Minibinder changes against anthranilate synthase component II

The binder covers a surface of anthranilate synthase component II from Bacteroidales made up of a strand, its flanking loops and the helices at either end of the sequence shown. Nothing here rests on binding measurements, as all structures and outcomes are computed.

Target sequence: MQAIGEAFGAKLLNLTQVHHGVCSDIRILMRDEPLFADLYPAFRAGRYHSWVVSRQDFPDCLEVTAEDYEEGQVMALRHRQYDVRGVQFHPESILTPSGKTIIANWLK

Starting binder, 63 residues: QDWAERAGILEFSPEEYEALESSSDPELRRLALRVRRRNYERFGIETEEELIEVLREMGREAQ

In silico complex, binder last:
């Protein structure tokens, strides 16, 4: 997710609190997002990060596709024109039960 | 323009790829390899560093 943000002009923020093995409720913002097919409106995910993509001056060419319920941090984004997607949560984690579903949805 | 036809990227960090590929769940391991292959084969690249450069080129073209 961070490499996509930087490539297309998003700002990154270093969090003062690092999320190490935090399980969060993730809200799906885009009902038509294929990555999250059959998961609307929400899923749980593990987070292991100290950086986030900032919403400040967020590039028009990107859109947020998921956020955490508690803080509203960007958890997934996509390019509006290109088929380019990134996630901030860890689909491999045991804290992300839907991780296989998410990866399989993209591969379809 | 060419990027719109070649797009099909799901970007993970190197740490996430390593965790997926070393997962105790064999299905996660297989899925991770398929994601990496799709990302790399589409652009004729072999490394994550090259994929990051593809993304940077896309960003330059969009400006």
């Amino acid at each position: 997710m961070q490499a996509i943000g930087e490539a297309f002009g998003a700002k990154l923020l270093n969090l003062t609190q690092v999320h190490h093995g935090v399980c969060s409720d993730i809200r799906i913002l885009m009902r038509d997002e294929p990555l999250f097919a059959d998961l609307y409106p929400a899923f749980r995910a593990g987070r292991y990060h100290s950086w986030v993509v900032s919403r400040q001056d967020f590039p028009d060419c990107l859109e947020v596709t998921a956020e955490d319920y508690e803080e509203g941090q960007v958890m997934a984004l996509r390019h509006r024109q290109y088929d380019v997607r990134g996630v901030q949560f860890h689909p491999e984690s045991i804290l992300t039960p839907s991780g296989k579903t998410i990866i399989a949805n993209w591969l379809k | 323009q060419d990027w719109a036809e070649r797009a099909g990227i799901l970007e993970f960090s190197p740490e996430e790829y390593e965790a997926l590929e070393s997962s105790s769940d064999p299905e996660l391991r297989r899925l991770a390899l398929r994601v990496r292959r799709r990302n790399y084969e589409r652009f004729g690249i072999e490394t994550e560093e090259e994929l990051i450069e593809v993304l940077r080129e896309m960003g330059r073209e969009a400006q």

Each variant is made from, and compared with, the baseline, meaning the best design so far. Changed residues always belong to the binder.

Variant 1. Alanine goes in place of Leu10, a loop residue that packs against the target's Leu35, Arg85 and Trp106. The modelled interaction gets weaker, and no reliable pose emerges. A methyl group is probably too small to fill the space between these side chains.

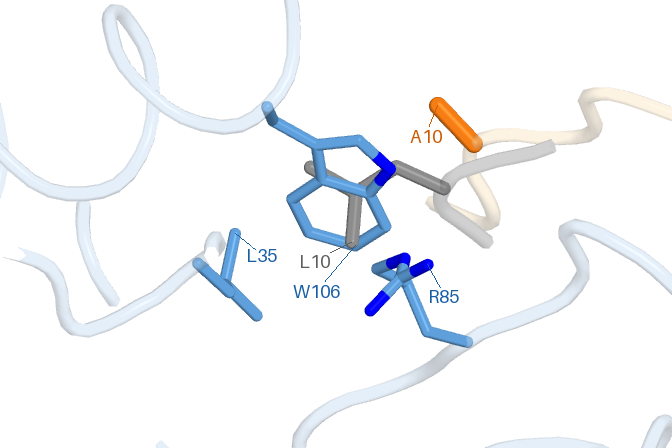
Alanine in place of Leu10 near Leu35, Arg85 and Trp106, with the old side chain gray, the new one orange and target residues blue. The close-ups each come from a single predicted structure, whose polar contacts are dashed; a bond that most other predictions lack is treated as absent in the text.

Variant 2. Arginine in place of Leu10 faces the same three target residues. This is predicted to diminish binding, and the binder's placement becomes uncertain. Arginine has ample length, but likely brings a positive charge into a largely nonpolar spot beside the target's Arg85.

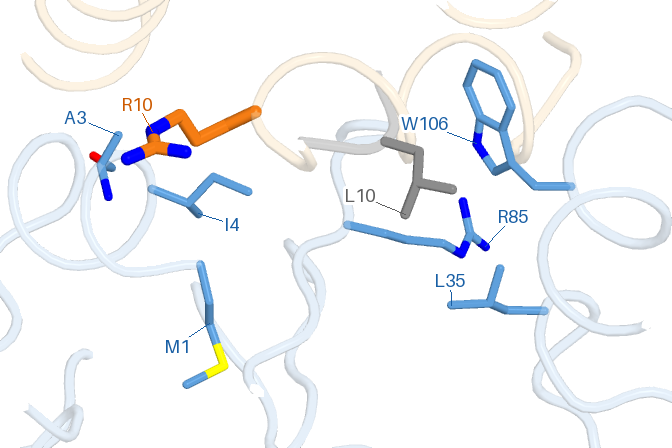
Arginine in place of Leu10, overlaid on the earlier pose near the target's Leu35, Arg85 and Trp106.

Variant 3. Glutamine stands in place of Ile9, which packs on the target's Val84 and makes backbone-to-backbone hydrogen bonds with Asp83 and Arg85. The change is predicted to be deleterious, with no dependable pose. Glutamine could form the same backbone bonds, so the loss probably lies in isoleucine's nonpolar packing and its preference for an extended chain.

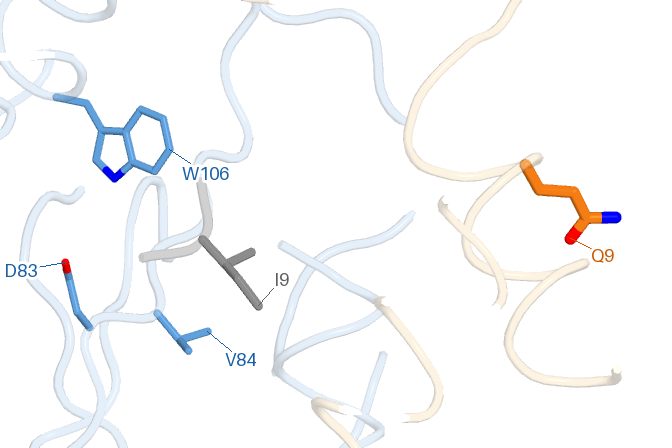
Glutamine in place of Ile9, overlaid on the earlier pose by the target's Asp83, Val84 and Trp106.

Variant 4. Phenylalanine is tried in place of Leu10, against the target's Leu35, Arg85 and Trp106. The predicted effect is about neutral, so leucine stays. The ring keeps those partners and also reaches the target's Val87 and Ile103, while the binder's Ala7 loses touch with the target's Asp83. The site seems to need nonpolar bulk, with little to gain beyond leucine's size.

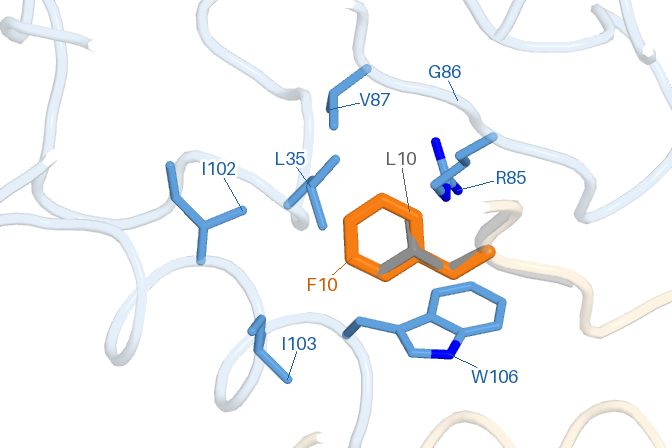
Phenylalanine in place of Leu10 among the target's Leu35, Arg85, Val87, Ile103 and Trp106.

Variant 5. Histidine in place of Ala7 comes together with glycine in place of Leu10 and isoleucine in place of Leu20. On the target, Ala7 touches Tyr82 and Asp83, Leu10 touches Leu35, Arg85 and Trp106, and Leu20 touches Glu92 and Ile103. The modelled interaction weakens, and the complex cannot be placed with confidence. Losing the side chain at position 10 would fit the alanine result, but the three effects cannot be separated.

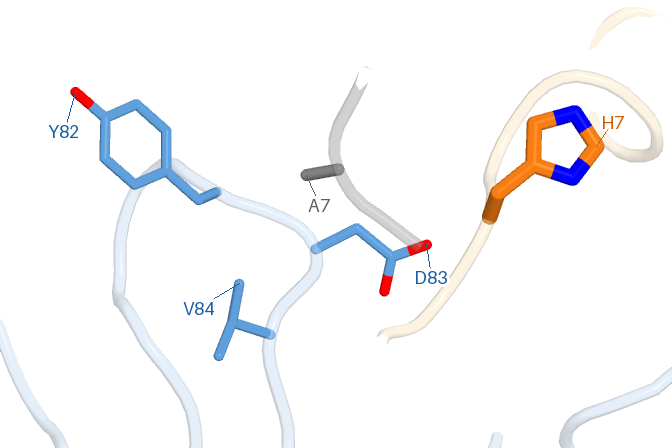
Histidine in place of Ala7, overlaid on the earlier pose beside the target's Tyr82, Asp83 and Val84.

Variant 6. Isoleucine goes in place of Leu28, which packs on the target's Lys100 from the binder's second helix. This is predicted to boost binding, and the variant becomes the baseline. Ile28 keeps Lys100 and adds the target's Glu92, so its branching may better fit the hydrocarbon stems of these two charged residues.

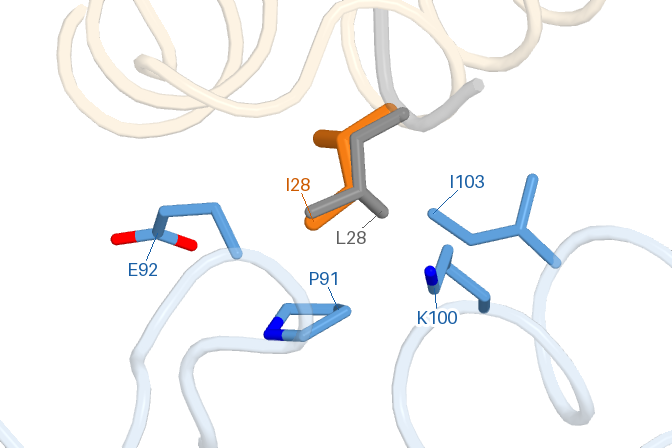
Isoleucine in place of Leu28 near the target's Pro91, Glu92, Lys100 and Ile103.

Variant 7. Aspartate in place of Ile28 alters the side chain lying against the target's Glu92 and Lys100. The modelled interaction gets much weaker, leaving no trustworthy pose. Any attraction to the lysine is probably outweighed by lost nonpolar packing and repulsion from the glutamate.

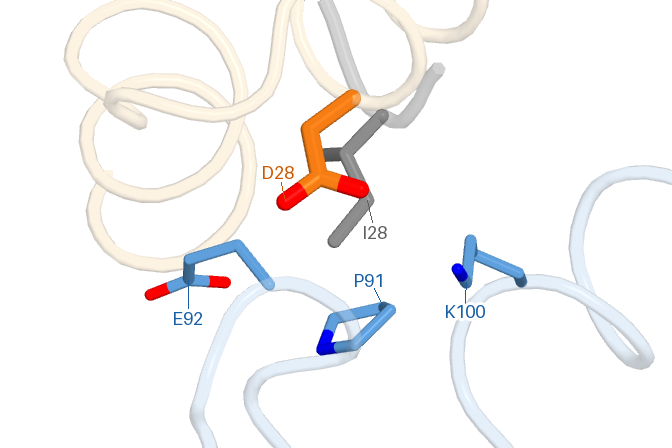
Aspartate in place of Ile28, overlaid on the earlier pose by the target's Pro91, Glu92 and Lys100.

Variant 8. Asparagine is put in place of Ile9, the residue that covers the target's Val84 and pairs with the backbone of Asp83 and Arg85. Predicted binding falls sharply, and the binder has no well-defined position. As with glutamine, a polar amide appears to be a poor substitute for a branched hydrocarbon along this strand.

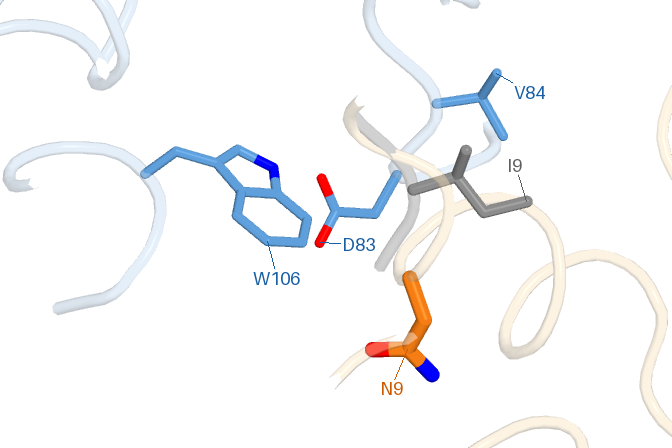
Asparagine in place of Ile9, overlaid on the earlier pose near the target's Asp83, Val84 and Trp106.

Variant 9. Glutamine goes in place of Glu16, a first-helix residue that rests on the target's His90 and, in the starting design, lies near its like-charged Glu92. The modelled interaction gets much stronger, making this the new baseline. Gln16 stays on His90 and hydrogen-bonds to the target's backbone at Val87 and Phe89. The likely reason is that an amide can donate hydrogen bonds, which a carboxylate cannot, and shedding the charge may also help. Nearby, the binder's Phe12 gains contact with the target's Ile103.

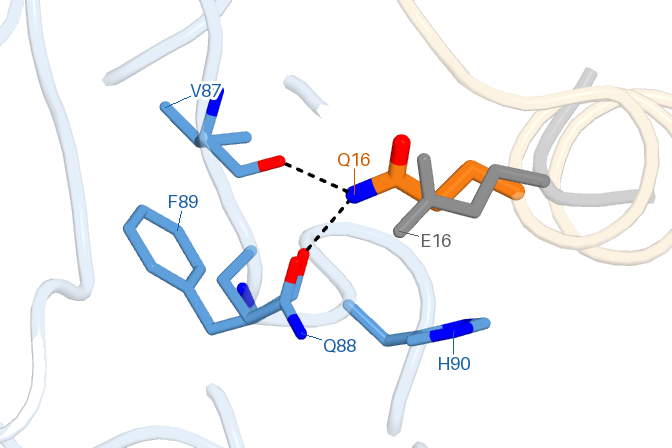
Glutamine in place of Glu16 beside the target's Val87, Gln88, Phe89 and His90.

Variant 10. Alanine stands in place of Arg56, which only grazes the target's Ala7 from the third helix. The change is predicted to be deleterious. Ala56 is just as marginal a contact, and the binder's Phe12 slips away from the target's Ile103. The contacts at position 56 do not explain the result.

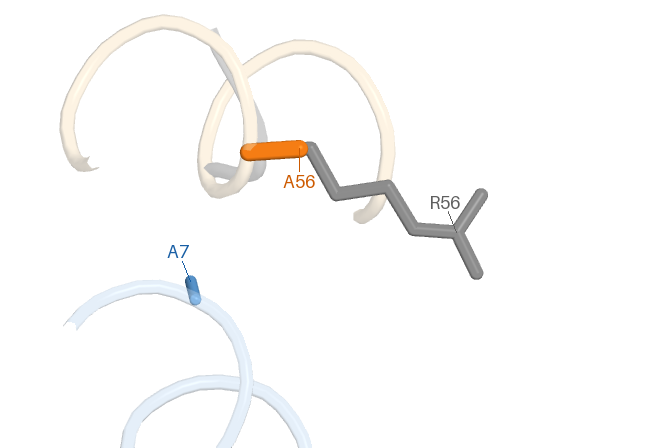
Alanine in place of Arg56 near the target's Ala7.

Variant 11. Isoleucine is tried in place of Arg38, which packs on the target's Trp106 and Leu107 and hydrogen-bonds to the backbone of both. This is predicted to diminish binding greatly. Ile38 retains only the packing on Trp106, and contacts shift elsewhere, with the binder's Ile9 leaving the target's Val84. Arginine probably caps the exposed carbonyls at the end of the target's helix, which a hydrocarbon cannot do.

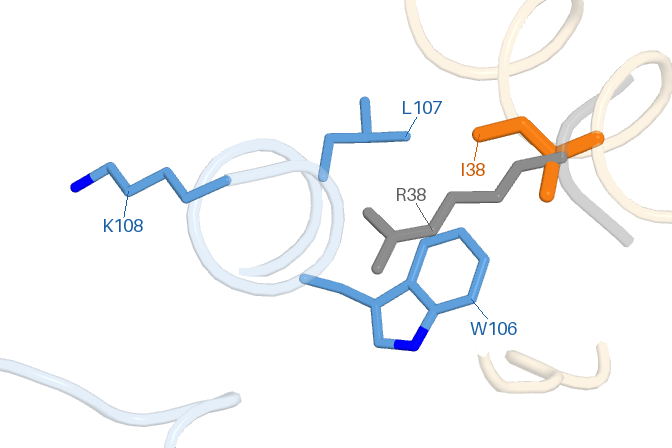
Isoleucine in place of Arg38 by the target's Trp106, Leu107 and Lys108.

Variant 12. Glutamine in place of Asp25 changes a loop residue that forms a salt bridge with the target's Lys100. A much weaker interaction is modelled. Gln25 merely brushes the target's Glu92 and Lys100, and new contacts elsewhere do not compensate. The lost charge pairing is the likely cause.

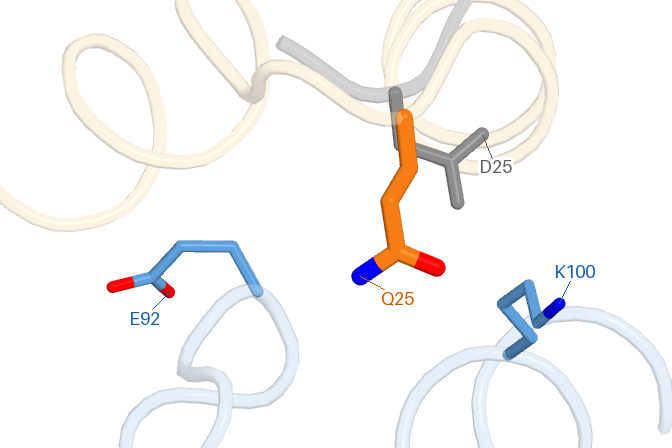
Glutamine in place of Asp25 near the target's Glu92 and Lys100.

Variant 13. Glutamine goes in place of Glu27, which also packs on and forms a salt bridge with the target's Lys100. The modelled interaction gets weaker. Gln27 still lies against the lysine and hydrogen-bonds to it, which may be why the cost is smaller than at position 25. A neutral bond apparently falls short of the charged pair.

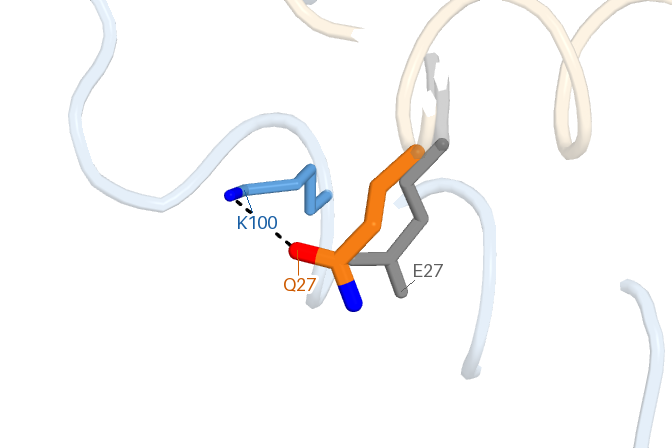
Glutamine in place of Glu27 next to the target's Lys100.

Variant 14. Tyrosine is put in place of Arg38, the side chain that packs on and hydrogen-bonds to the target's Trp106 and Leu107. The change is predicted to be strongly deleterious. Like isoleucine, Tyr38 touches Trp106 but makes neither backbone bond. Bulk and a hydroxyl seem unable to replace arginine's flexible reach and multiple donors.

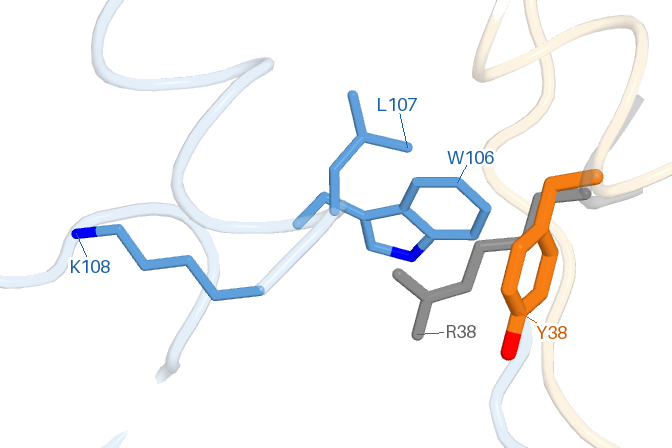
Tyrosine in place of Arg38 beside the target's Trp106, Leu107 and Lys108.

Variant 15. Proline stands in place of Val35, which packs on the target's Trp106 and Leu107. Binding is predicted to diminish markedly, and no credible pose results. Proline lacks a backbone NH and probably distorts the second helix, which also carries the binder's Leu31 and Arg38.

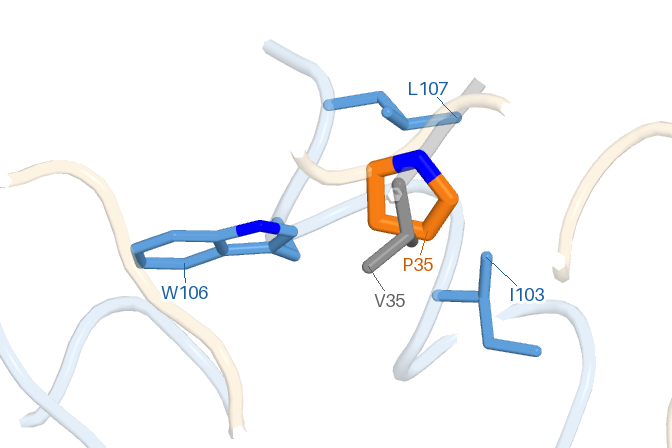
Proline in place of Val35 near the target's Ile103, Trp106 and Leu107.

Variant 16. Threonine in place of Gln16 is combined with arginine in place of Leu20 and phenylalanine in place of Met58. On the target, Gln16 bonds to Val87 and Phe89 and touches His90, Leu20 packs on Glu92, and Met58 lies against Phe8, Tyr82 and Val84. The modelled interaction becomes far weaker, and the pose is unresolved. Threonine may be too short for glutamine's bonds, and either larger residue could crowd the interface, but none can be singled out.

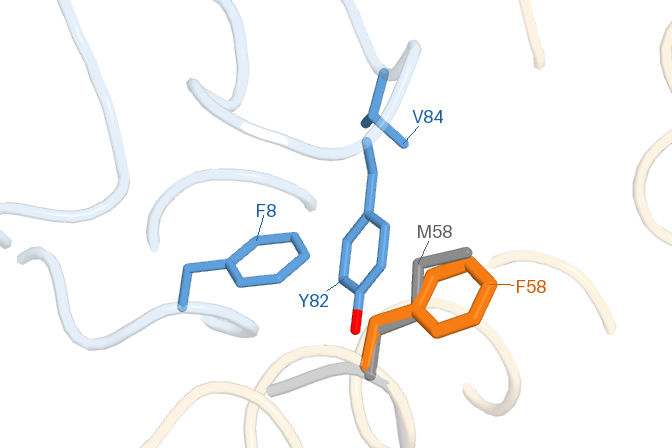
Phenylalanine in place of Met58 among the target's Phe8, Tyr82 and Val84.

Variant 17. Tyrosine goes in place of Phe12, whose ring packs on the target's Val87, Pro91 and Ile103. This is predicted to be highly deleterious. Tyr12 keeps Val87 and Pro91 but loses Ile103, and the binder's Arg38 gives up much of its hold on the target's Trp106 and Leu107. The hydroxyl probably fits this nonpolar patch poorly and nudges the binder aside.

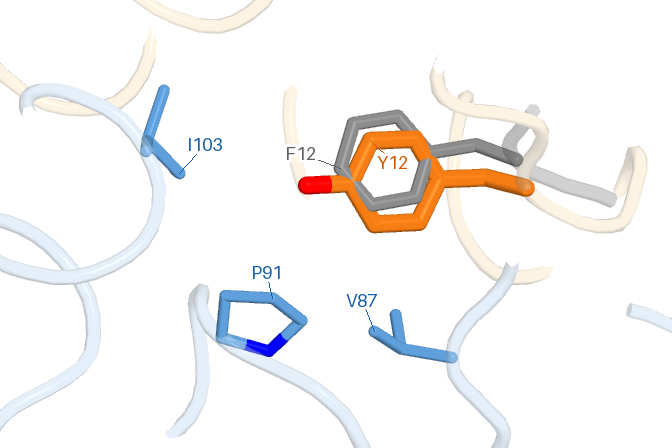
Tyrosine in place of Phe12 by the target's Val87, Pro91 and Ile103.

Variant 18. Histidine in place of Gly8 comes with methionine in place of Ile28 and alanine in place of Glu49. Gly8 skims the target's Asp83 and Trp106, Ile28 packs on its Glu92 and Lys100, and Glu49 has no lasting target contact. The set is predicted to be beneficial and is carried forward. His8 hydrogen-bonds to Asp83, Met28 keeps both partners, and Ala49 stays clear of the target. The binder's Asp25 and Leu31 gain packing on the target's Lys100 and Ala104, respectively. The new hydrogen bond may contribute, but no change is tested alone.

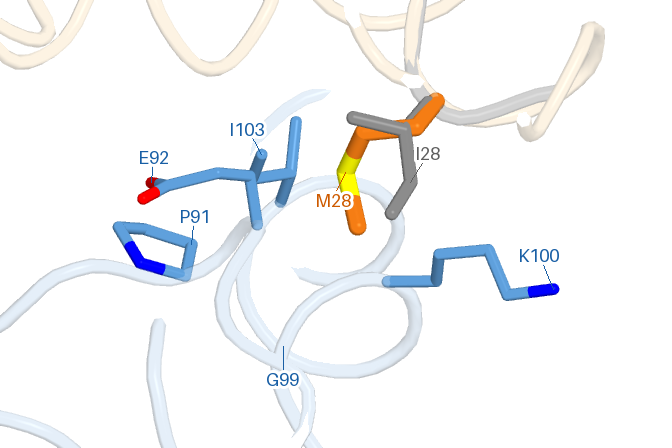
Methionine in place of Ile28 near the target's Pro91, Glu92, Lys100 and Ile103.

The best design overall is variant 18, which differs from the start by His8, Gln16, Met28 and Ala49. Its modelled interface is confident, and its predicted binding is much stronger than that of the starting design.

Final binder: QDWAERAHILEFSPEQYEALESSSDPEMRRLALRVRRRNYERFGIETEAELIEVLREMGREAQ

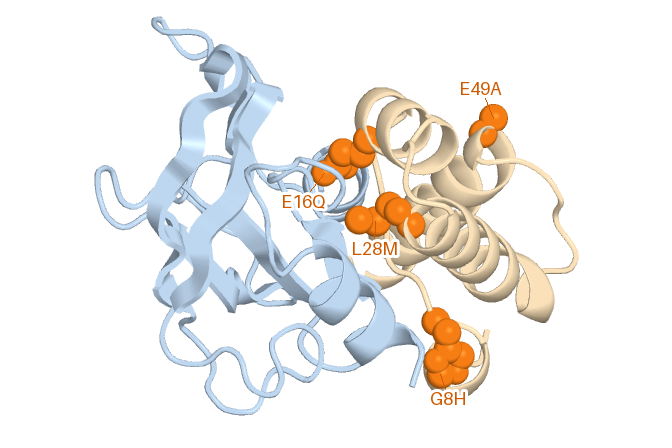
The whole final complex, with the target pale blue, the binder pale orange and side chains that differ from the start as orange spheres.

Along the target's strand, the predictions favor a binder loop that pairs backbone to backbone and carries nonpolar side chains: isoleucine at 9, leucine or phenylalanine at 10, and phenylalanine at 12. They also favor glutamine at 16, bonding to the target's backbone at Val87 and Phe89. Around the target's Lys100, the preference is for acidic residues at 25 and 27 and a nonpolar one at 28, while the helix end at its Trp106 and Leu107 is best met by arginine at 38. Histidine at 8 and methionine at 28 have support only as part of a combination.

The predictions argue against amides at binder position 9, small or positively charged residues at 10, a ring hydroxyl at 12, and negative charge at 16 or 28. They also disfavor neutralizing 25 or 27, putting proline at 35, giving up the backbone bonds from 38, and trimming Arg56, despite its slight contact with the target.